# Tuning a nanobody against the Staphylococcus nucleoside triphosphatase YtkD

The starting design is a nanobody that lays its CDR3 along a strand of YtkD, a Staphylococcus nucleoside triphosphatase, while its framework leans on a nearby helix. All the complexes here are computed models, and every binding outcome is a prediction drawn from them, with nothing measured.

Target sequence: MKFTDSHHQTVVLEFKNHHDEQNGEHVLALPIYNQNLVLTRHKDRGIEFPGGKREINESSQEAVQRELYEETGSTIDALYYIAQYEVQGQSHCFKKDVYVVFVDQIEDKTYYHETYGPILTKSLDTIKDDEKSYLLNDPAILACVERMKELGFYQS

Starting nanobody: QVQLVESGGGVVQPGRSLRLSCAASGSIFGIFTMGWYRQAPGKQRELVASIIILSSLANYADSVKGRFTISRDNSKNTMYLQMNSLKPEDTAVYYCYAFKRVPSPNISMRIDDYWGQGTQVTVSS

Modelled complex:
């Protein structure tokens, strides 16, 4: 599937499963806890899904676990590799691995790094437009949320 | 590791019924959801119905609610899709699927998905 993002970049989305190589430079979590989506408030961008860049010698699964915990205090019960998408920028292309995460527990932390911690919602539609990060309106990310619903992992 | 085998597809007239079966075999411990997808020519694969194994809670696509019923026979590890009041728009290849929880290094659990080969359902006047 092909999309154009808010910066006019081509985005190529492929749905994945556990047989596929998980080789993205970035990760994104679609976390679910007690039938709620677990979002975070980024200090600069607004409300978005947790994610970030993979570190040196870190697997994608390790990266999503780390980013999710840092930004929301969430621990993982189970992980599903749902998609990979490639952002085709003018000077650099990068890939993002997308995981559905079944959250085990949400710990109350004193520090969430670049975020203000977790935000639970039953639906993205309840979030005010002026509070949404531009990433929360990204058509590739929204397609992954729809795929998650199609697979039966989440109902809004 | 998990094998899913569909059966019961065929050609039927509109308004008739079919019953699809999906037998699961192999390393089936840890399967927590089973269900059906379908794909019509030139269309995206779509969920038809799913069932949570432990609770028997079923979910349906809006297009099939009231016409289709998913069920399971625990003793045979077999899932069924009863398709009543079939319409031409129900024509598709129907795929059985299952989700299984497996231990994963470096994290608690991984969810793996398994898919059958598909069975053709054709509804034509």
């Amino acid at each position: 599937m092909k999309f154009t993002d808010s910066h006019h970049q081509t985005v190529v989305l492929e749905f994945k499963n556990h047989h596929d190589e998980q080789n993205g430079e970035h990760v994104l979590a679609l976390p679910i806890y007690n039938q709620n989506l677990v979002l975070t408030r980024h200090k600069d961008r607004g409300i978005e899904f947790p994610g970030g860049k993979r570190e040196i010698n870190e697997s994608s699964q390790e990266a999503v676990q780390r980013e999710l915990y840092e930004e929301t205090g969430s621990t993982i019960d189970a992980l599903y590799y749902i998609a990979q998408y490639e952002v085709q920028g003018q000077s650099h292309c990068f890939k993002k691995d997308v995981y559905v995460v079944f959250v085990d527990q949400i710990e109350d932390k004193t520090y969430y790094h670049e975020t203000y911690g977790p935000i639970l919602t039953k639906s993205l539609d309840t979030i005010k437009d002026d509070e949404k990060s531009y990433l929360l309106n990204d058509p590739a990310i929204l397609a992954c949320v729809e795929r998650m619903k199609e697979l039966g992992f989440y109902q809004s | 590791q998990v094998q899913l085998v569909e059966s019961g597809g065929g050609v039927v007239q509109p308004g008739r019924s079919l019953r699809l079966s999906c037998a699961a075999s192999g390393s089936i411990f840890g399967i927590f959801t089973m269900g059906w997808y379908r794909q019509a020519p030139g269309k995206q694969r779509e969920l038809v119905a799913s069932i949570i194994i432990l609770s028997s809670l079923a979910n349906y696509a809006d297009s099939v609610k009231g016409r289709f019923t998913i069920s399971r026979d625990n003793s045979k590890n077999t899932m069924y899709l009863q398709m009543n009041s079939l319409k031409p728009e129900d024509t598709a290849v129907y795929y059985c699927y299952a989700f299984k929880r497996v231990p994963s290094p470096n994290i608690s659990m991984r969810i793996d998905d398994y898919w059958g080969q598909g069975t053709q359902v054709t509804v034509s006047s």

Numbering is sequential along each chain and follows no antibody scheme. Binder M109 and I111 form backbone hydrogen bonds with the target strand spanning D77 to L79, and binder R101 makes a salt bridge to D77. Binder F99 sits against a hydrophobic patch of target Y80, L151 and F153, while framework residues Y37 and L47 meet the target helix at E150.

Each step modifies the reference, meaning the best design so far, and is compared with it. Substitutions are always in the binder.

## 1. N106G

N106G leaves predicted binding about the same. This CDR3 asparagine only grazes target E62 and Q65, and glycine still brushes Q65, so the side chain seems to contribute little. The starting design remains the reference.

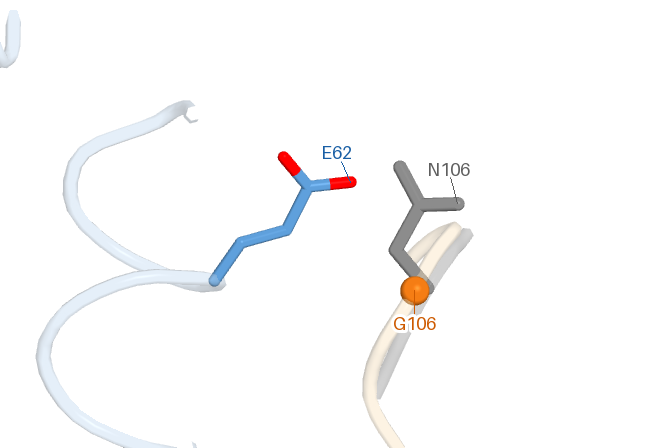
N106G near target E62, with the old side chain in gray, the new one in orange and target residues in blue. Each close-up shows one of several predicted models, with close polar atoms joined by dashes; some don't hold up in repeat predictions, and the text doesn't count them.

## 2. I107V and I111V

Together, I107V and I111V are predicted to bind worse. In the reference CDR3, I107 rests on target L79, and I111 nestles against target A78, Y80 and F102. Valine is one carbon smaller and may fill these spaces less well, but the variant has no reliable pose to check. Neither substitution is kept.

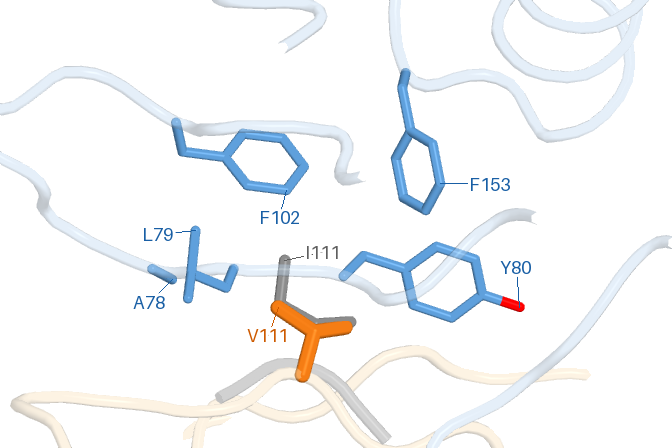
I111V among target A78, L79, Y80, F102 and F153.

## 3. R101F

R101F gives a large predicted loss and is dropped. Phenylalanine cannot replace the salt bridge between this CDR3 arginine and target D77, and the variant cannot be placed with confidence. The charge pair may help hold the loop against the strand.

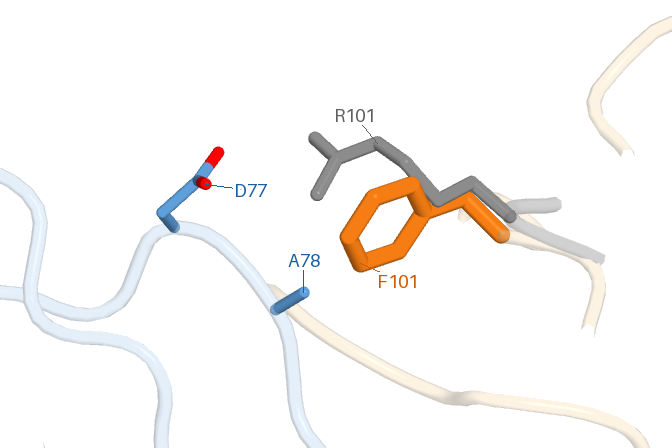
R101F overlaid on the reference pose, beside target D77 and A78.

## 4. R101P and I111T

The combination of R101P and I111T is predicted to bind far worse. Proline removes the charge facing target D77 and constrains the backbone, while threonine brings a hydroxyl to the hydrophobic contact with target A78, Y80 and F102. Either could hurt, and the resulting pose is uncertain. The reference stands.

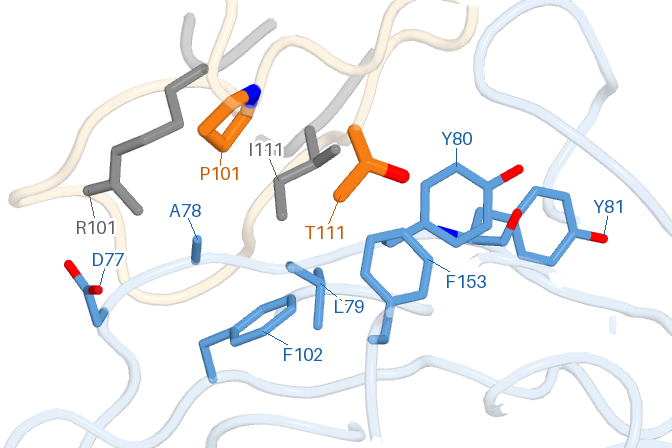
R101P and I111T overlaid on the reference pose, with target D77 through Y81, F102 and F153.

## 5. F99M and I107L

F99M with I107L brings a predicted loss. A flexible methionine replaces the ring lying against target Y80, L151 and F153, and leucine moves the branch point of the side chain facing target L79. Both remain hydrophobic, which suggests that shape matters too. No dependable pose emerges to separate their effects, and the pair is discarded.

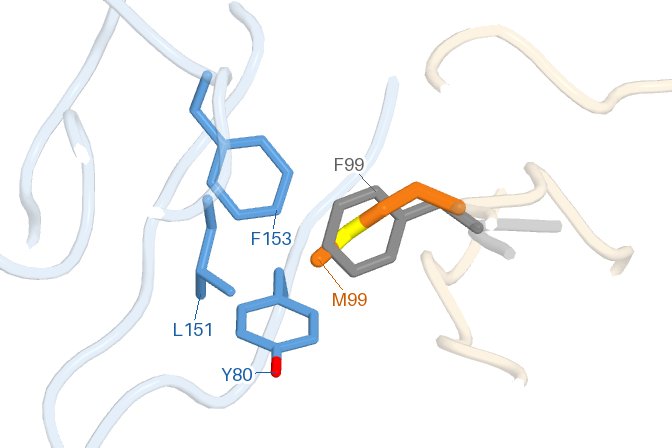
F99M beside target Y80, L151 and F153.

## 6. I107Q

I107Q is predicted to bind worse, so isoleucine stays. The variant's placement is unresolved, but a polar amide is plausibly a poorer partner for target L79 than the original hydrocarbon side chain.

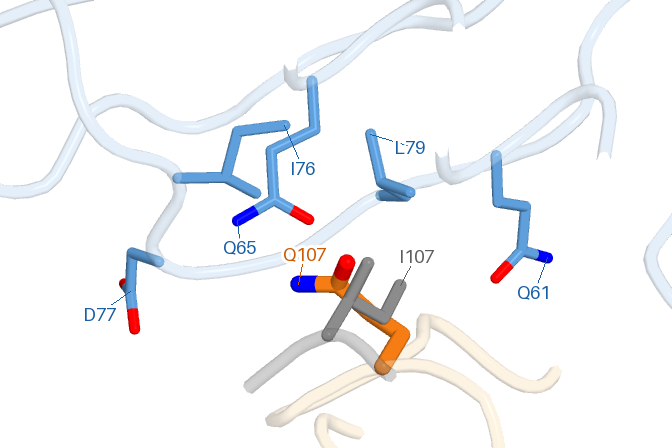
I107Q with target Q61, Q65, I76, D77 and L79.

## 7. N59R and D112T

Pairing N59R with D112T produces a predicted loss. N59 in CDR2 has no consistent target contact, whereas D112 in CDR3 lies against target H18. Disturbing that contact could be the cause, as could adding a bulky cation to CDR2. Without a trustworthy pose the question stays open, and neither is retained.

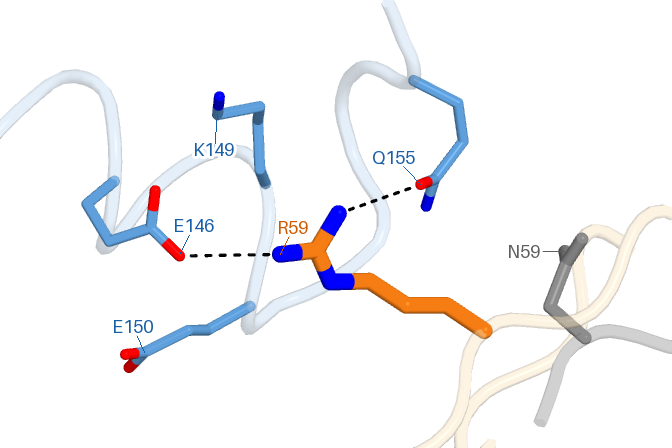
N59R near target E146, K149, E150 and Q155.

## 8. N59E and S108M

With N59E and S108M, the nanobody is predicted to bind worse, and the reference is unchanged. Binder N59 has no steady partner, and S108 in CDR3 only skims target I76 and D77. The variant has no well-defined pose, and these sparse contacts do not explain the loss.

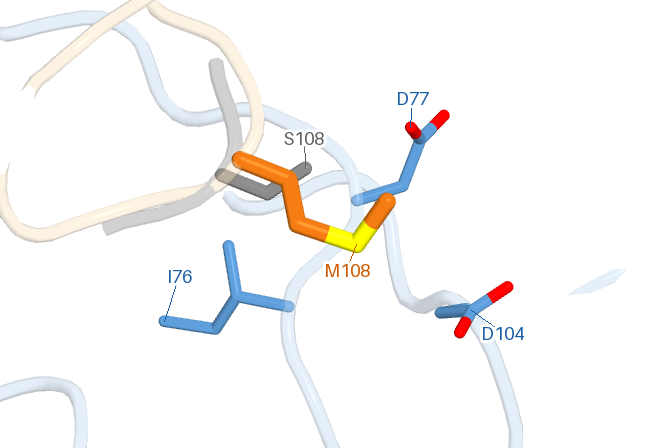
S108M near target I76, D77 and D104.

## 9. D113E

D113E makes essentially no difference to predicted binding. The CDR3 aspartate leans on target Y80, while the longer glutamate hydrogen bonds to both Y80 and N17. Elsewhere, binder F32 meets target F102, binder R110 meets target H18, and binder D112 hydrogen bonds to that histidine. Extra contacts need not mean a predicted gain, perhaps because polar groups give up water to form them. D113 stays.

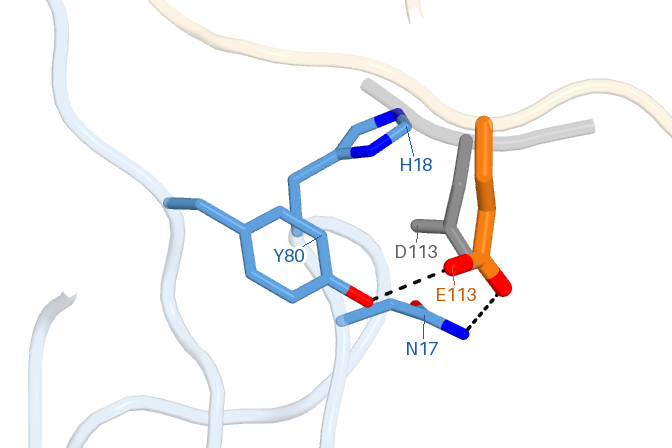
D113E with target N17, H18 and Y80.

## 10. R101V

R101V causes a large predicted loss and is set aside. Valine cannot form the salt bridge to target D77, and no convincing pose results. An aromatic and a small branched replacement have now each fared badly alone, which points to arginine's charge and reach as the likely requirement.

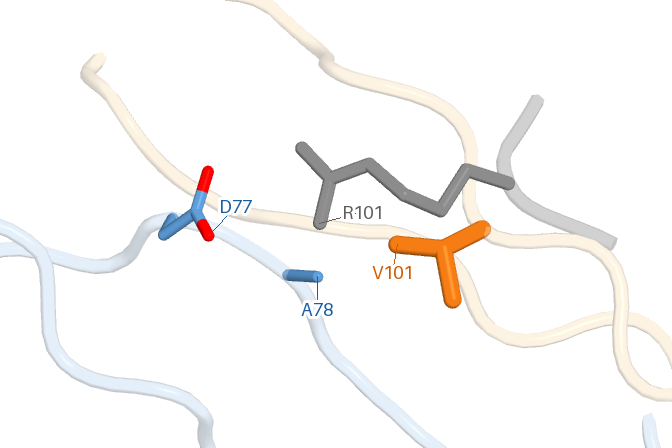
R101V overlaid on the reference pose, next to target D77 and A78.

## 11. I28T and S108K

The design carrying I28T and S108K is predicted to bind better. Where serine hardly reached the target, K108 lies along target D77 and forms a salt bridge with target D104. Binder Y37 also gains a hydrogen bond to target R147. Position 28 in CDR1 has no steady contact before or after.

Lysine suits this acidic patch in a way that the methionine of step 8 would not, making it the likelier contributor, though neither substitution is tested alone. Both enter the new reference.

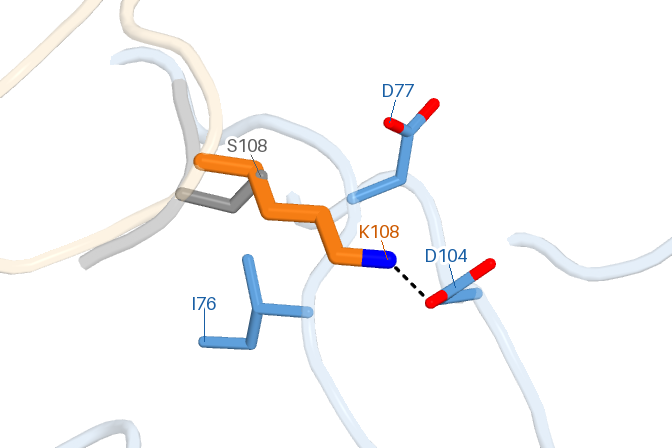
S108K with target I76, D77 and D104.

## 12. F99L

F99L yields a predicted gain and is carried forward. Leucine keeps the contacts with target Y80, L151 and F153, and binder Y97 now settles against L151 too. A compact, branched side chain may let its neighbor approach more closely. Smaller size alone may not suffice, since methionine here accompanied a predicted loss, albeit alongside I107L.

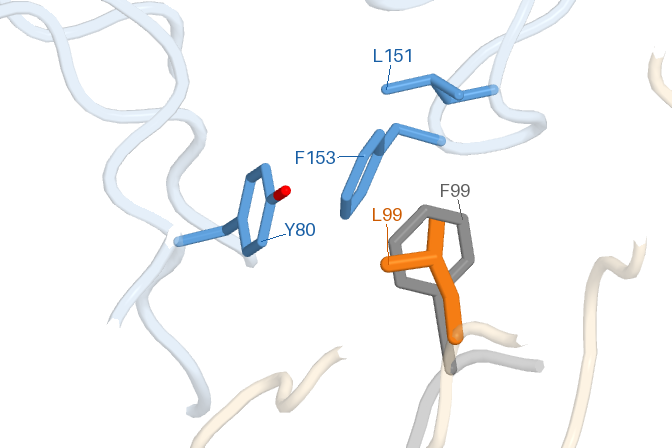
F99L against target Y80, L151 and F153.

## 13. L57G and N106G

L57G plus N106G is predicted to bind better, and this design becomes the reference. Little changes locally: position 57 in CDR2 grazes target Q155 before and after, and position 106 goes from no steady contact to brushing target Q65. New hydrogen bonds appear elsewhere, from binder T33 to the backbone of target G152, binder Y37 to target E150, and the backbone of binder A58 to target Q155.

Glycine's backbone freedom may let the loops settle closer. N106G alone was neutral in step 1, which hints at L57G, but the background has changed since then.

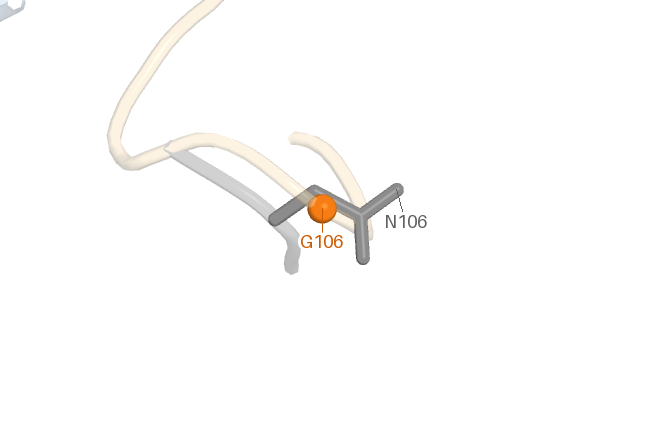
N106G, with no target residue near enough to be drawn.

## 14. I52T and L99W

A large predicted loss follows from I52T with L99W. In CDR2, threonine loses the contact I52 made with target Q155. L99 rests on target L151 and F153 in the current reference, whereas tryptophan keeps F153 but hydrogen bonds to the L151 backbone instead.

The pose shifts, separating binder F32 from target F102 and F153 and breaking the bond from binder T33 to target G152. The indole may be too bulky, although I52T could share the blame. Both are dropped.

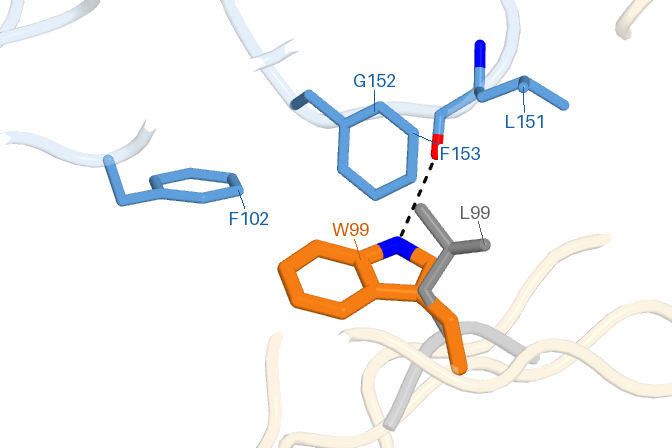
L99W among target F102, L151, G152 and F153.

## 15. Y97H and G106V

Y97H combined with G106V is predicted to bind worse. Y97 in CDR3 lies against target L151 and hydrogen bonds to the backbones of E150 and L151, while the shorter histidine scarcely reaches L151. V106 stays peripheral, skimming target Q61 and E62 in place of Q65.

Binder Y37 switches its hydrogen bond to the backbone of target E150, and binder I107 picks up target I76, but binder F32 loses target F153 and binder T33 loses its bond to target G152. Losing tyrosine's reach is a plausible cause, though it is not isolated. The reference holds.

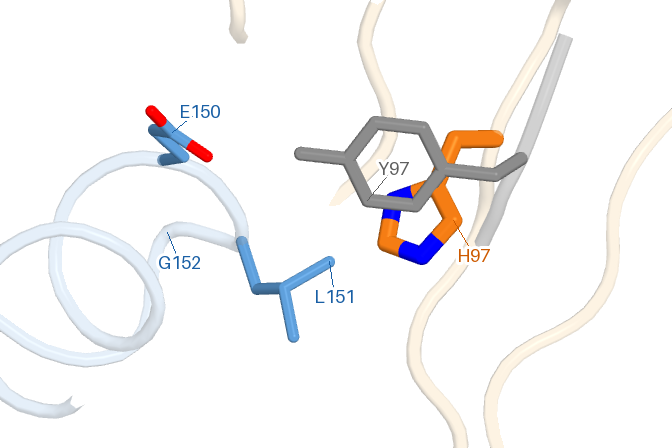
Y97H beside target E150, L151 and G152.

## The resulting design

The best design comes from step 13 and carries I28T, L57G, F99L, N106G and S108K. It is predicted to bind far better than the start, with moderate confidence in the modeled interface.

Final nanobody: QVQLVESGGGVVQPGRSLRLSCAASGSTFGIFTMGWYRQAPGKQRELVASIIILSSGANYADSVKGRFTISRDNSKNTMYLQMNSLKPEDTAVYYCYALKRVPSPGIKMRIDDYWGQGTQVTVSS

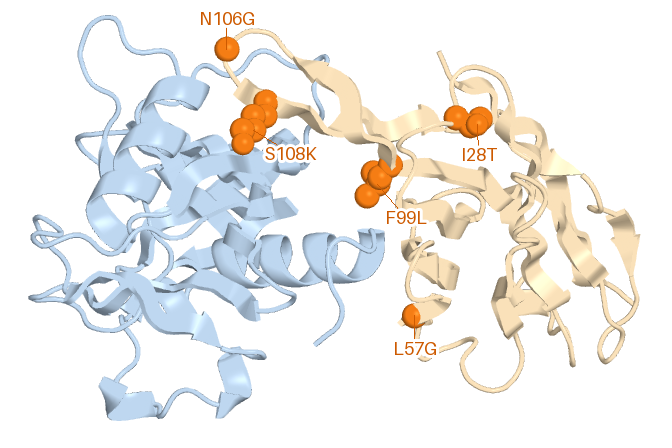
The whole final complex, with the target in pale blue, the binder in pale orange and side chains that differ from the start as orange spheres.

## What this target wants from a binder

The predictions favor a CDR3 that pairs with the target strand through the backbones of M109 and I111, supported by long, positive side chains: R101 for target D77 and, probably, K108 for target D104. Isoleucine is preferred at binder 107 and 111, covering target L79 and the surface around A78, Y80 and F102.

Near the end of the target helix, they favor leucine at binder 99 against target L151 and F153, with tyrosines at binder 37 and 97 supplying hydrogen bonds around target E150. Glycines at binder 57 and 106 are favored as a pair, apparently through indirect effects.

The clearest thing to avoid is an uncharged, hydrophobic replacement for R101. Glutamine at 107 is also disfavored. Paired substitutions give more tentative warnings against shrinking I111, shortening Y97 or crowding position 99 with tryptophan.